# Changes to a minibinder against a DUF2147 domain-containing protein

The target is a DUF2147 domain-containing protein.

Target sequence: MKKRTKSVLLSALAATFFTTQSVLASMTPVGLWKTIDEDTNEAKSYVRIVENNGVLSGTIETLLNKDKQNAVCSQCSGDKKDQPILGMTIIDNVIDSGDGSWEDGQILDPNNGKSYTVRLTTQDAGEKLEVRGYIGFFYRNQYWLRVE

Starting binder sequence: DEEDEDEDYGGLFGEDGIPDEEMKKLMELMQRLFEKAEQGIEDEAIMQEIIEYLLKRPRAYKFIKHMIVENPARKKAHEKLKAEAEEAYEALQ

Here is the predicted structure of the unmutated complex.
């Protein structure tokens, strides 16, 4: 006699709560983020991430170093060359990958003018943003803190 | 720009101060190492070539030390490279 079924009800309920909580909490990368220099642990800027038609973009809204307010991206290419860093869009084309992360876009570092494929993942009930930048088959993480 | 920035580990992802041609060469070498690793081959010649490359390029060495790979075979080769490069750097420093 086979005794299966019915003992899985508790497991199904737990899985259901996990998946619905991610979506309903509005714990997306949208918002205002304090960026942190990974090497010094000092706040560098505020970046505002917005959604337009399912696509995320991010713009430097505030530079915290008062001596850098007029800094330009001298190493950037194209339309961003020599443009002000304050107000610059540095995150582009990031979309929901359906697994709790947002991927396939780019992040620009205005200090060296280089762009990296980026993955964004919210953590800590939406209070922290894991910003993963890829360089070929390598990656490195940064962690930004939600302000709004 | 002043060229004495050993304390600066680069911009957002640690590649600041590495010339584009040096980064390109580093990635070509790492690609060769990783392709062999995925085949289960430990290629000591490639490993030594990378170590010699890194010994002359402190910023590239710092970059390699801080980066992460997800592929298990590549991760194993990457960790071995970091360990051997560290030994080589200590022998020179």

All structures and outcomes described here are computed predictions, not measurements.

## E22I

E22I is predicted to leave binding about the same. Binder position 22 lies in a helix and makes no steady contact with the target as either glutamate or isoleucine, so the new hydrophobic side chain appears to have nothing to bury itself against. The starting sequence remains the working design.

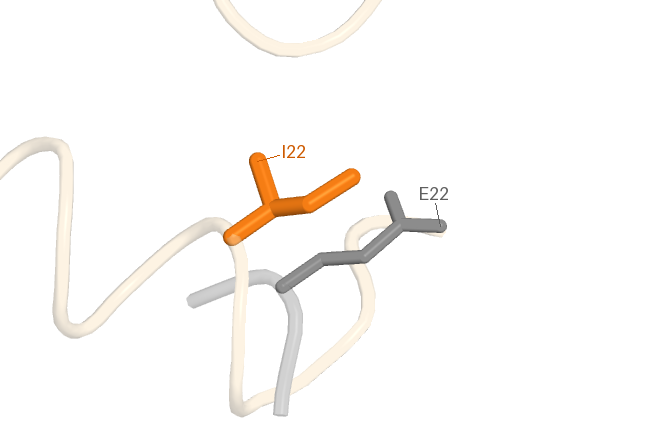
E22I, with the old side chain gray and the new one orange; target residues, blue in the close-ups, are too distant to be drawn here. Dashes in these pictures mark polar contacts in a single prediction; the text follows the consensus of the predictions, so the two can differ.

## D16N

The D16N variant ranks level with the working design and is not kept. The binder's loop residue Asp16 rests against target Asn112 and hydrogen-bonds to it, but also lies near the like charge of target Asp109. Asparagine removes that charge and keeps the hydrogen bond while losing the packing. These effects may be small, or they may cancel.

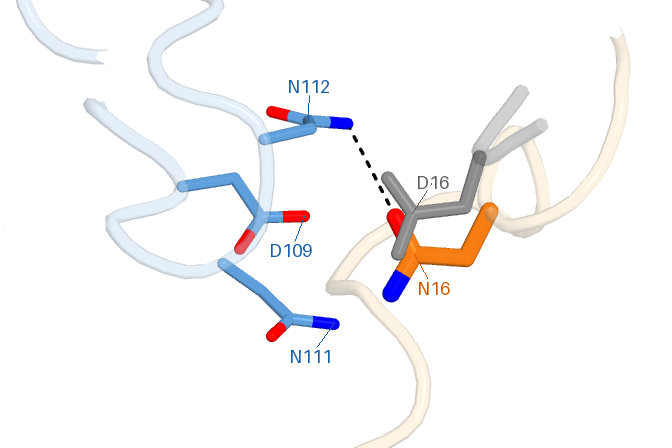
D16N beside target Asp109, Asn111 and Asn112.

## F13Q

F13Q is predicted to weaken binding greatly. From a binder loop, Phe13 nestles against Ile107, Tyr116, Gly133, Arg140 and Gln142 on the target's strands. With glutamine there is no reliable model of the complex, so its contacts are unknown. A flexible polar side chain is probably a poor substitute for a broad aromatic ring on this surface, and Phe13 stays.

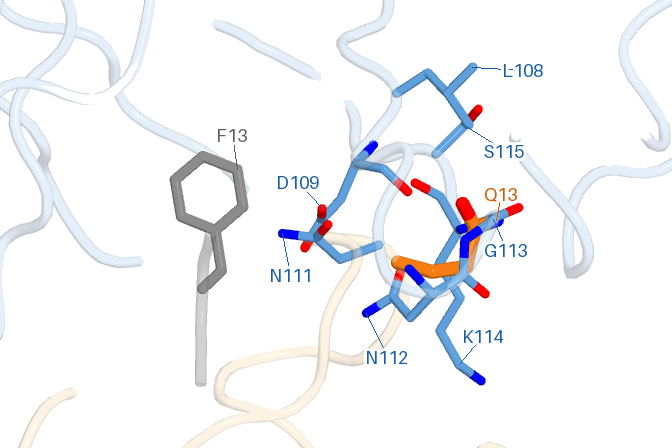
F13Q laid onto the earlier design's pose, with target residues including Asp109, Asn112 and Lys114.

## F13V

The F13V variant ranks far lower than the working design. It too cannot be placed on the target with confidence. Valine is nonpolar but short and branched, which suggests that hydrophobicity alone is not enough: the site around target Tyr116, Gly133 and Arg140 seems to need the reach and flat shape of the ring. The change is discarded.

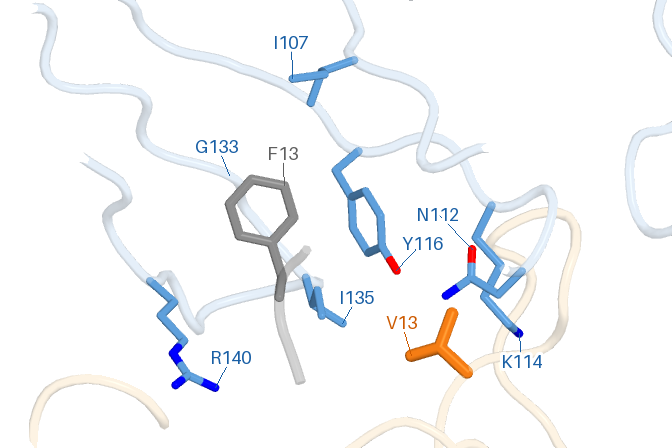
F13V laid onto the earlier design's pose, with target residues including Ile107, Tyr116, Gly133 and Arg140.

## E15M

E15M is predicted to be tolerated, without a gain. The binder's loop residue Glu15 forms a salt bridge to target Lys114 and a hydrogen bond to Tyr116, and lies against both of these and Ile135. Methionine gives up the polar links but still touches Tyr116 and Ile135, so nonpolar contact may make up for the loss. The working design keeps Glu15.

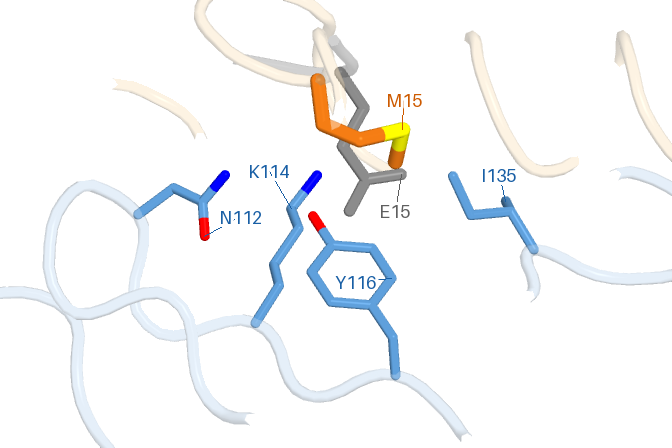
E15M among target Asn112, Lys114, Tyr116 and Ile135.

## I68G

With I68G, the binder is predicted to bind more tightly. Ile68, in a binder loop, makes a backbone-to-backbone hydrogen bond with target Tyr139 and leans its side chain on the same residue. Glycine keeps only the backbone bond. Nearby, binder Met67 loses its contact with Tyr139, while binder Glu70 gains a hydrogen bond to target Tyr134.

Glycine allows backbone angles that a branched residue resists, so the loop may settle more comfortably along the target strand, even with less side-chain contact. I68G enters the working design.

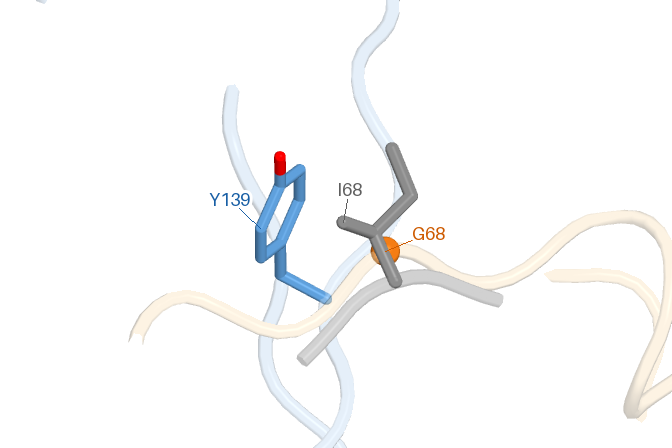
I68G next to target Tyr139.

## R74Q

R74Q is predicted to improve binding. Position 74, in the binder's last helix, only grazes target Phe137 as either arginine or glutamine. Elsewhere, binder Met27 loses contact with target Ile135 and Phe137. These contacts do not explain the gain. Removing a positive charge may help near a target surface bearing several arginines, but that is conjecture. The working design now carries I68G/R74Q.

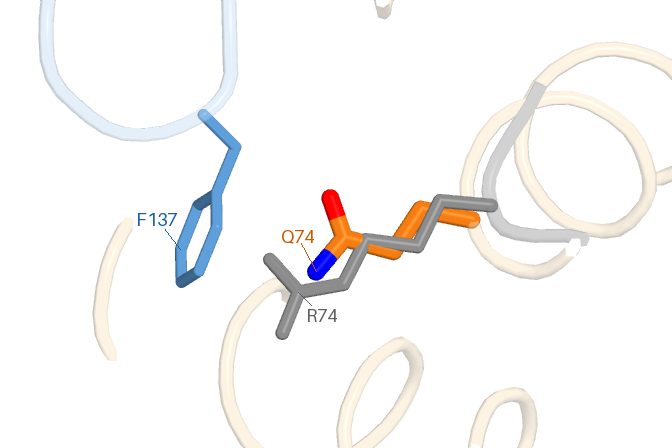
R74Q near target Phe137.

## G10D

Predicted binding is essentially unchanged by G10D. The binder's loop residue Gly10 has no lasting contact with the target, and aspartate there comes near target Asp39. Like charges repel, but a mobile, exposed loop may absorb this at little cost. The change is not carried forward.

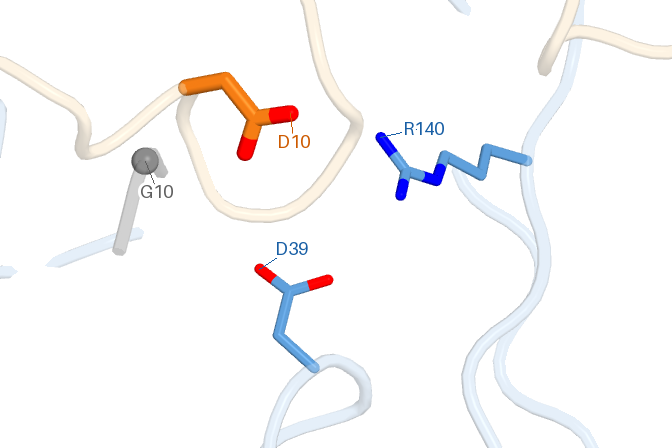
G10D with target Asp39 and Arg140.

## D16N on I68G/R74Q

On the updated working design, D16N again ranks about the same. Aspartate and asparagine both hydrogen-bond to target Asn112, which suggests that this contact needs a polar group but no charge. The binder keeps Asp16.

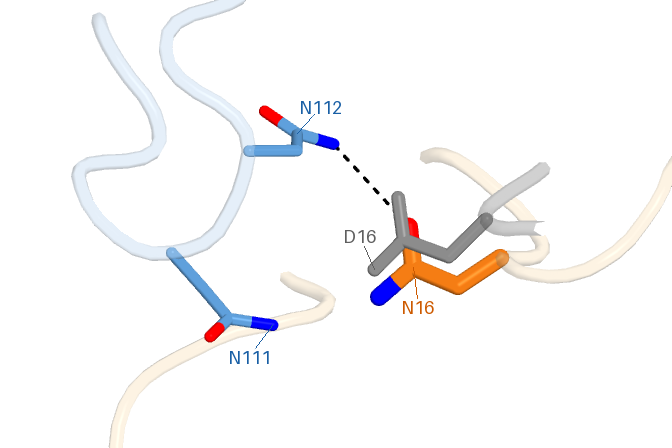
D16N alongside target Asn111 and Asn112.

## E22I on I68G/R74Q

E22I is predicted to be neutral in this background as well. Neither side chain at this helical binder position engages the target in a sustained way, and Glu22 remains.

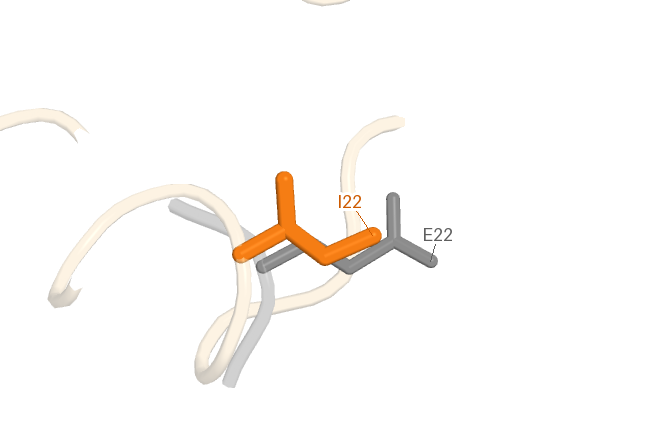
E22I, with no target residue near enough to be drawn.

## Y89R

The Y89R variant ranks alongside the working design and is set aside. It trades an aromatic ring for a positive charge near the end of the binder's last helix. Neither residue holds a contact with the target, which probably explains why so large a chemical change matters so little.

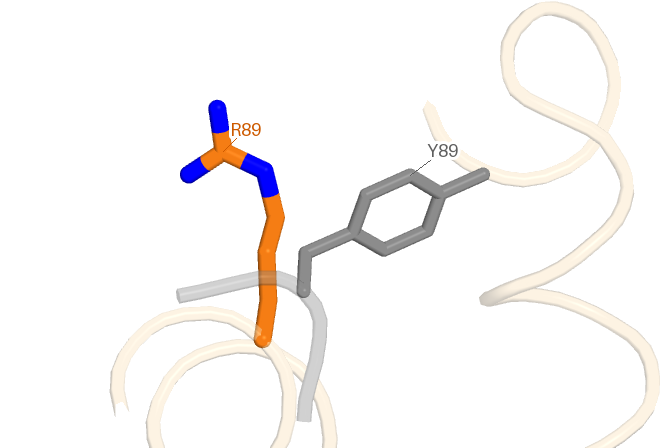
Y89R, with no target residue within drawing range.

## R57N

R57N makes no clear difference to predicted binding. This binder loop position has no consistent partner on the target, whether it holds arginine or asparagine. Like R74Q, the change removes a positive charge, so lowering the binder's net charge does not seem sufficient for a gain. Arg57 stays.

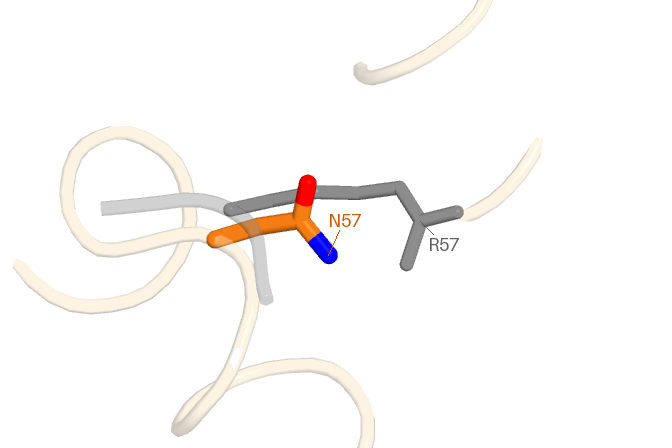
R57N, with no target residue close enough to appear.

## G11L

G11L is predicted to be tolerated but brings no advantage. Gly11, in a binder loop, only brushes target Asp109. Leucine reaches target Ile90, Pro110 and Trp144 and adds a backbone hydrogen bond with Gln142. Binder Tyr9 also gains backbone hydrogen bonds with target Thr35 and Ser45 and a contact with Pro110, while binder Glu15 loses its hydrogen bond to target Tyr116.

The lost bond, or the cost of ordering a flexible loop, may offset the broader interface. The working design keeps Gly11.

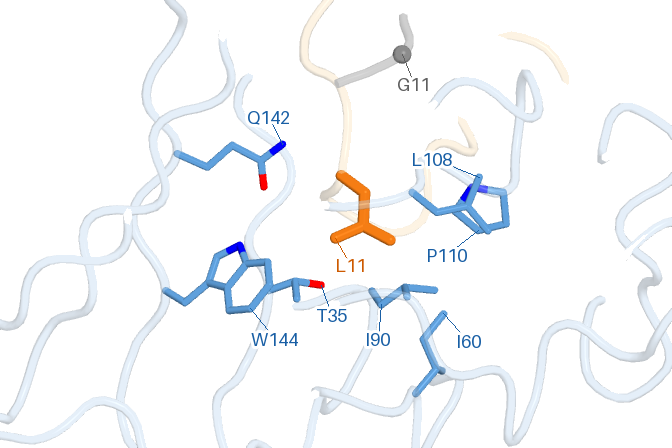
G11L with the old binder laid onto the new pose, showing target residues including Ile90, Pro110, Gln142 and Trp144.

## M30Y

The M30Y variant is predicted to bind about as tightly as the working design. From its binder helix, Met30 touches target Phe138, whereas tyrosine spans both Phe137 and Phe138. Binder His66 also gains contact with target Arg140. Methionine and tyrosine both suit aromatic neighbours, and this patch may already be covered well enough. The change is not adopted.

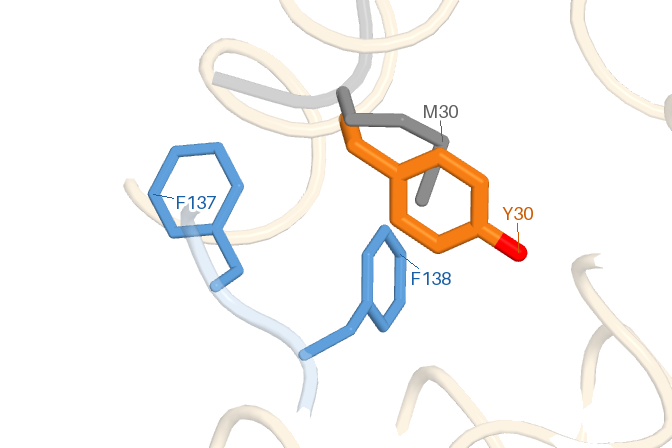
M30Y facing target Phe137 and Phe138.

## G68M

G68M is predicted to impair binding. Methionine keeps the binder loop's backbone hydrogen bond with target Tyr139 and restores side-chain contact with that residue. Isoleucine and methionine both touch Tyr139, yet each ranks lower than glycine. Since methionine is unbranched, the likelier reason is glycine's small size or backbone freedom, rather than a problem peculiar to isoleucine. Gly68 is retained.

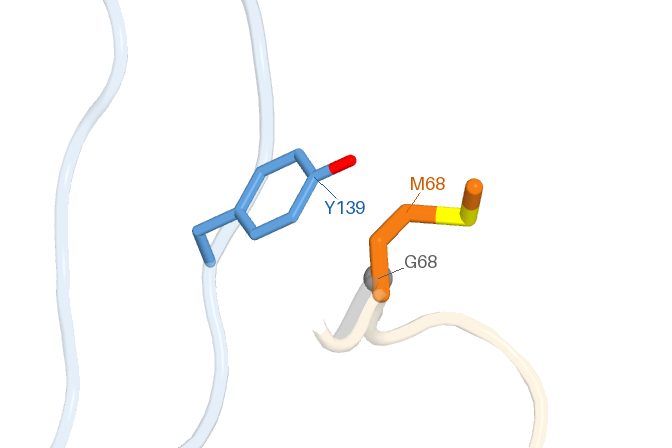
G68M beside target Tyr139.

## F63D

F63D is predicted to be damaging. Phe63 extends from a binder helix to lie against target Ile135 and Phe138. Aspartate exchanges those contacts for a salt bridge with target Arg140. Elsewhere, binder Tyr9 picks up contact with target Pro110, and binder Glu15 loses its hydrogen bond to target Tyr116. The salt bridge apparently cannot repay the lost nonpolar contact and the cost of putting a charge beside a hydrophobic patch. Phe63 stays.

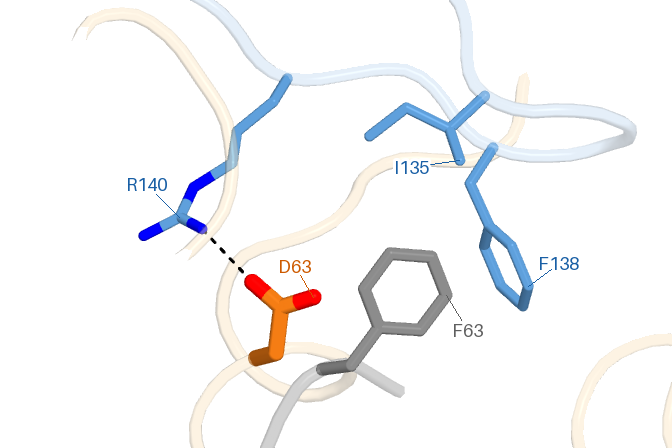
F63D with target Ile135, Phe138 and Arg140.

## D20Q

D20Q leaves the ranking much as it was. Asp20, in a binder helix, forms a salt bridge with target Lys114 in the starting design, but has only marginal contact with it in the working design. Glutamine makes no steady contact, and there seems to be little left to lose. The change is not kept.

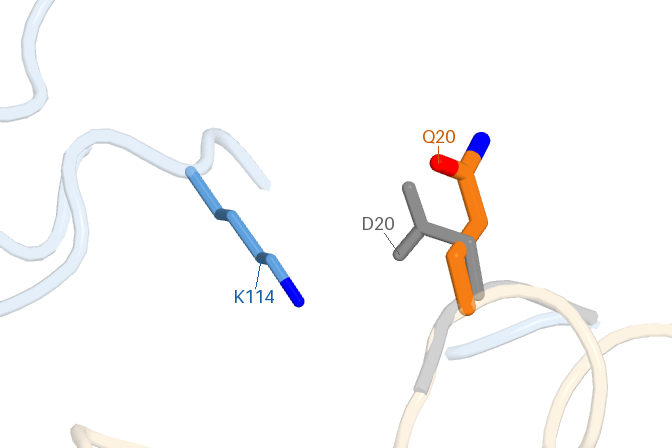
D20Q near target Lys114.

## Final design: I68G/R74Q

The best design overall carries I68G/R74Q. It ranks far higher than the starting design, and its interface is predicted with confidence.

Final binder sequence: DEEDEDEDYGGLFGEDGIPDEEMKKLMELMQRLFEKAEQGIEDEAIMQEIIEYLLKRPRAYKFIKHMGVENPAQKKAHEKLKAEAEEAYEALQ

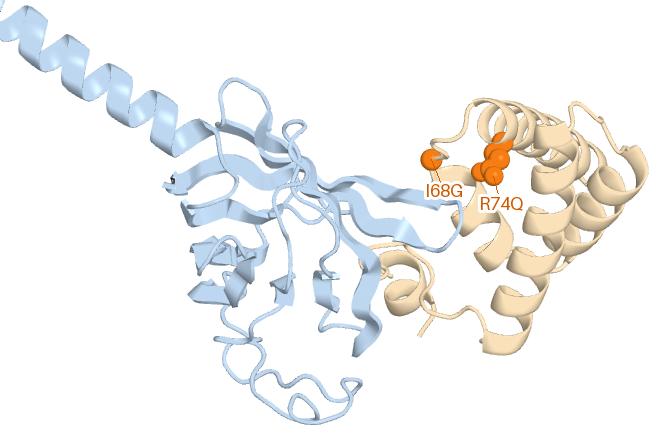
The whole final complex, with the target pale blue, the binder pale orange and the I68G/R74Q changes as orange spheres.

## What this target wants from a binder

The predictions favor an aromatic ring at binder position 13, lying against target Tyr116, Gly133 and Arg140. Replacing Phe13 with a polar or a smaller nonpolar residue causes the largest predicted losses. Beside it, binder Leu12 contacts target Asp109 and Gln142, although no variant tests this. Other neighbours are more permissive: position 15 accepts glutamate or methionine against target Tyr116, and position 16 accepts aspartate or asparagine opposite target Asn112.

The models also favor hydrophobic cover over target Ile135, Phe137 and especially Phe138, which is surrounded by binder Met27, Met30, Phe34, Phe63, Ile64, Met67, Val69 and His78. Of these, only positions 30 and 63 are varied. Tyrosine is tolerated at 30, while aspartate at 63 is best avoided despite its salt bridge.

At binder position 68, the predictions prefer glycine, bonded through its backbone to target Tyr139, over bulky hydrophobic residues. Nearby, binder Glu70 pairs with target Arg119 and Arg132 and hydrogen-bonds to Tyr134, which suggests that an acidic residue suits this spot. Glutamine is favored over arginine at binder position 74, for unclear reasons. Neither the extra contacts made from binder positions 11 and 30 nor the changes tried away from the interface, at 22, 57 and 89, bring a predicted gain.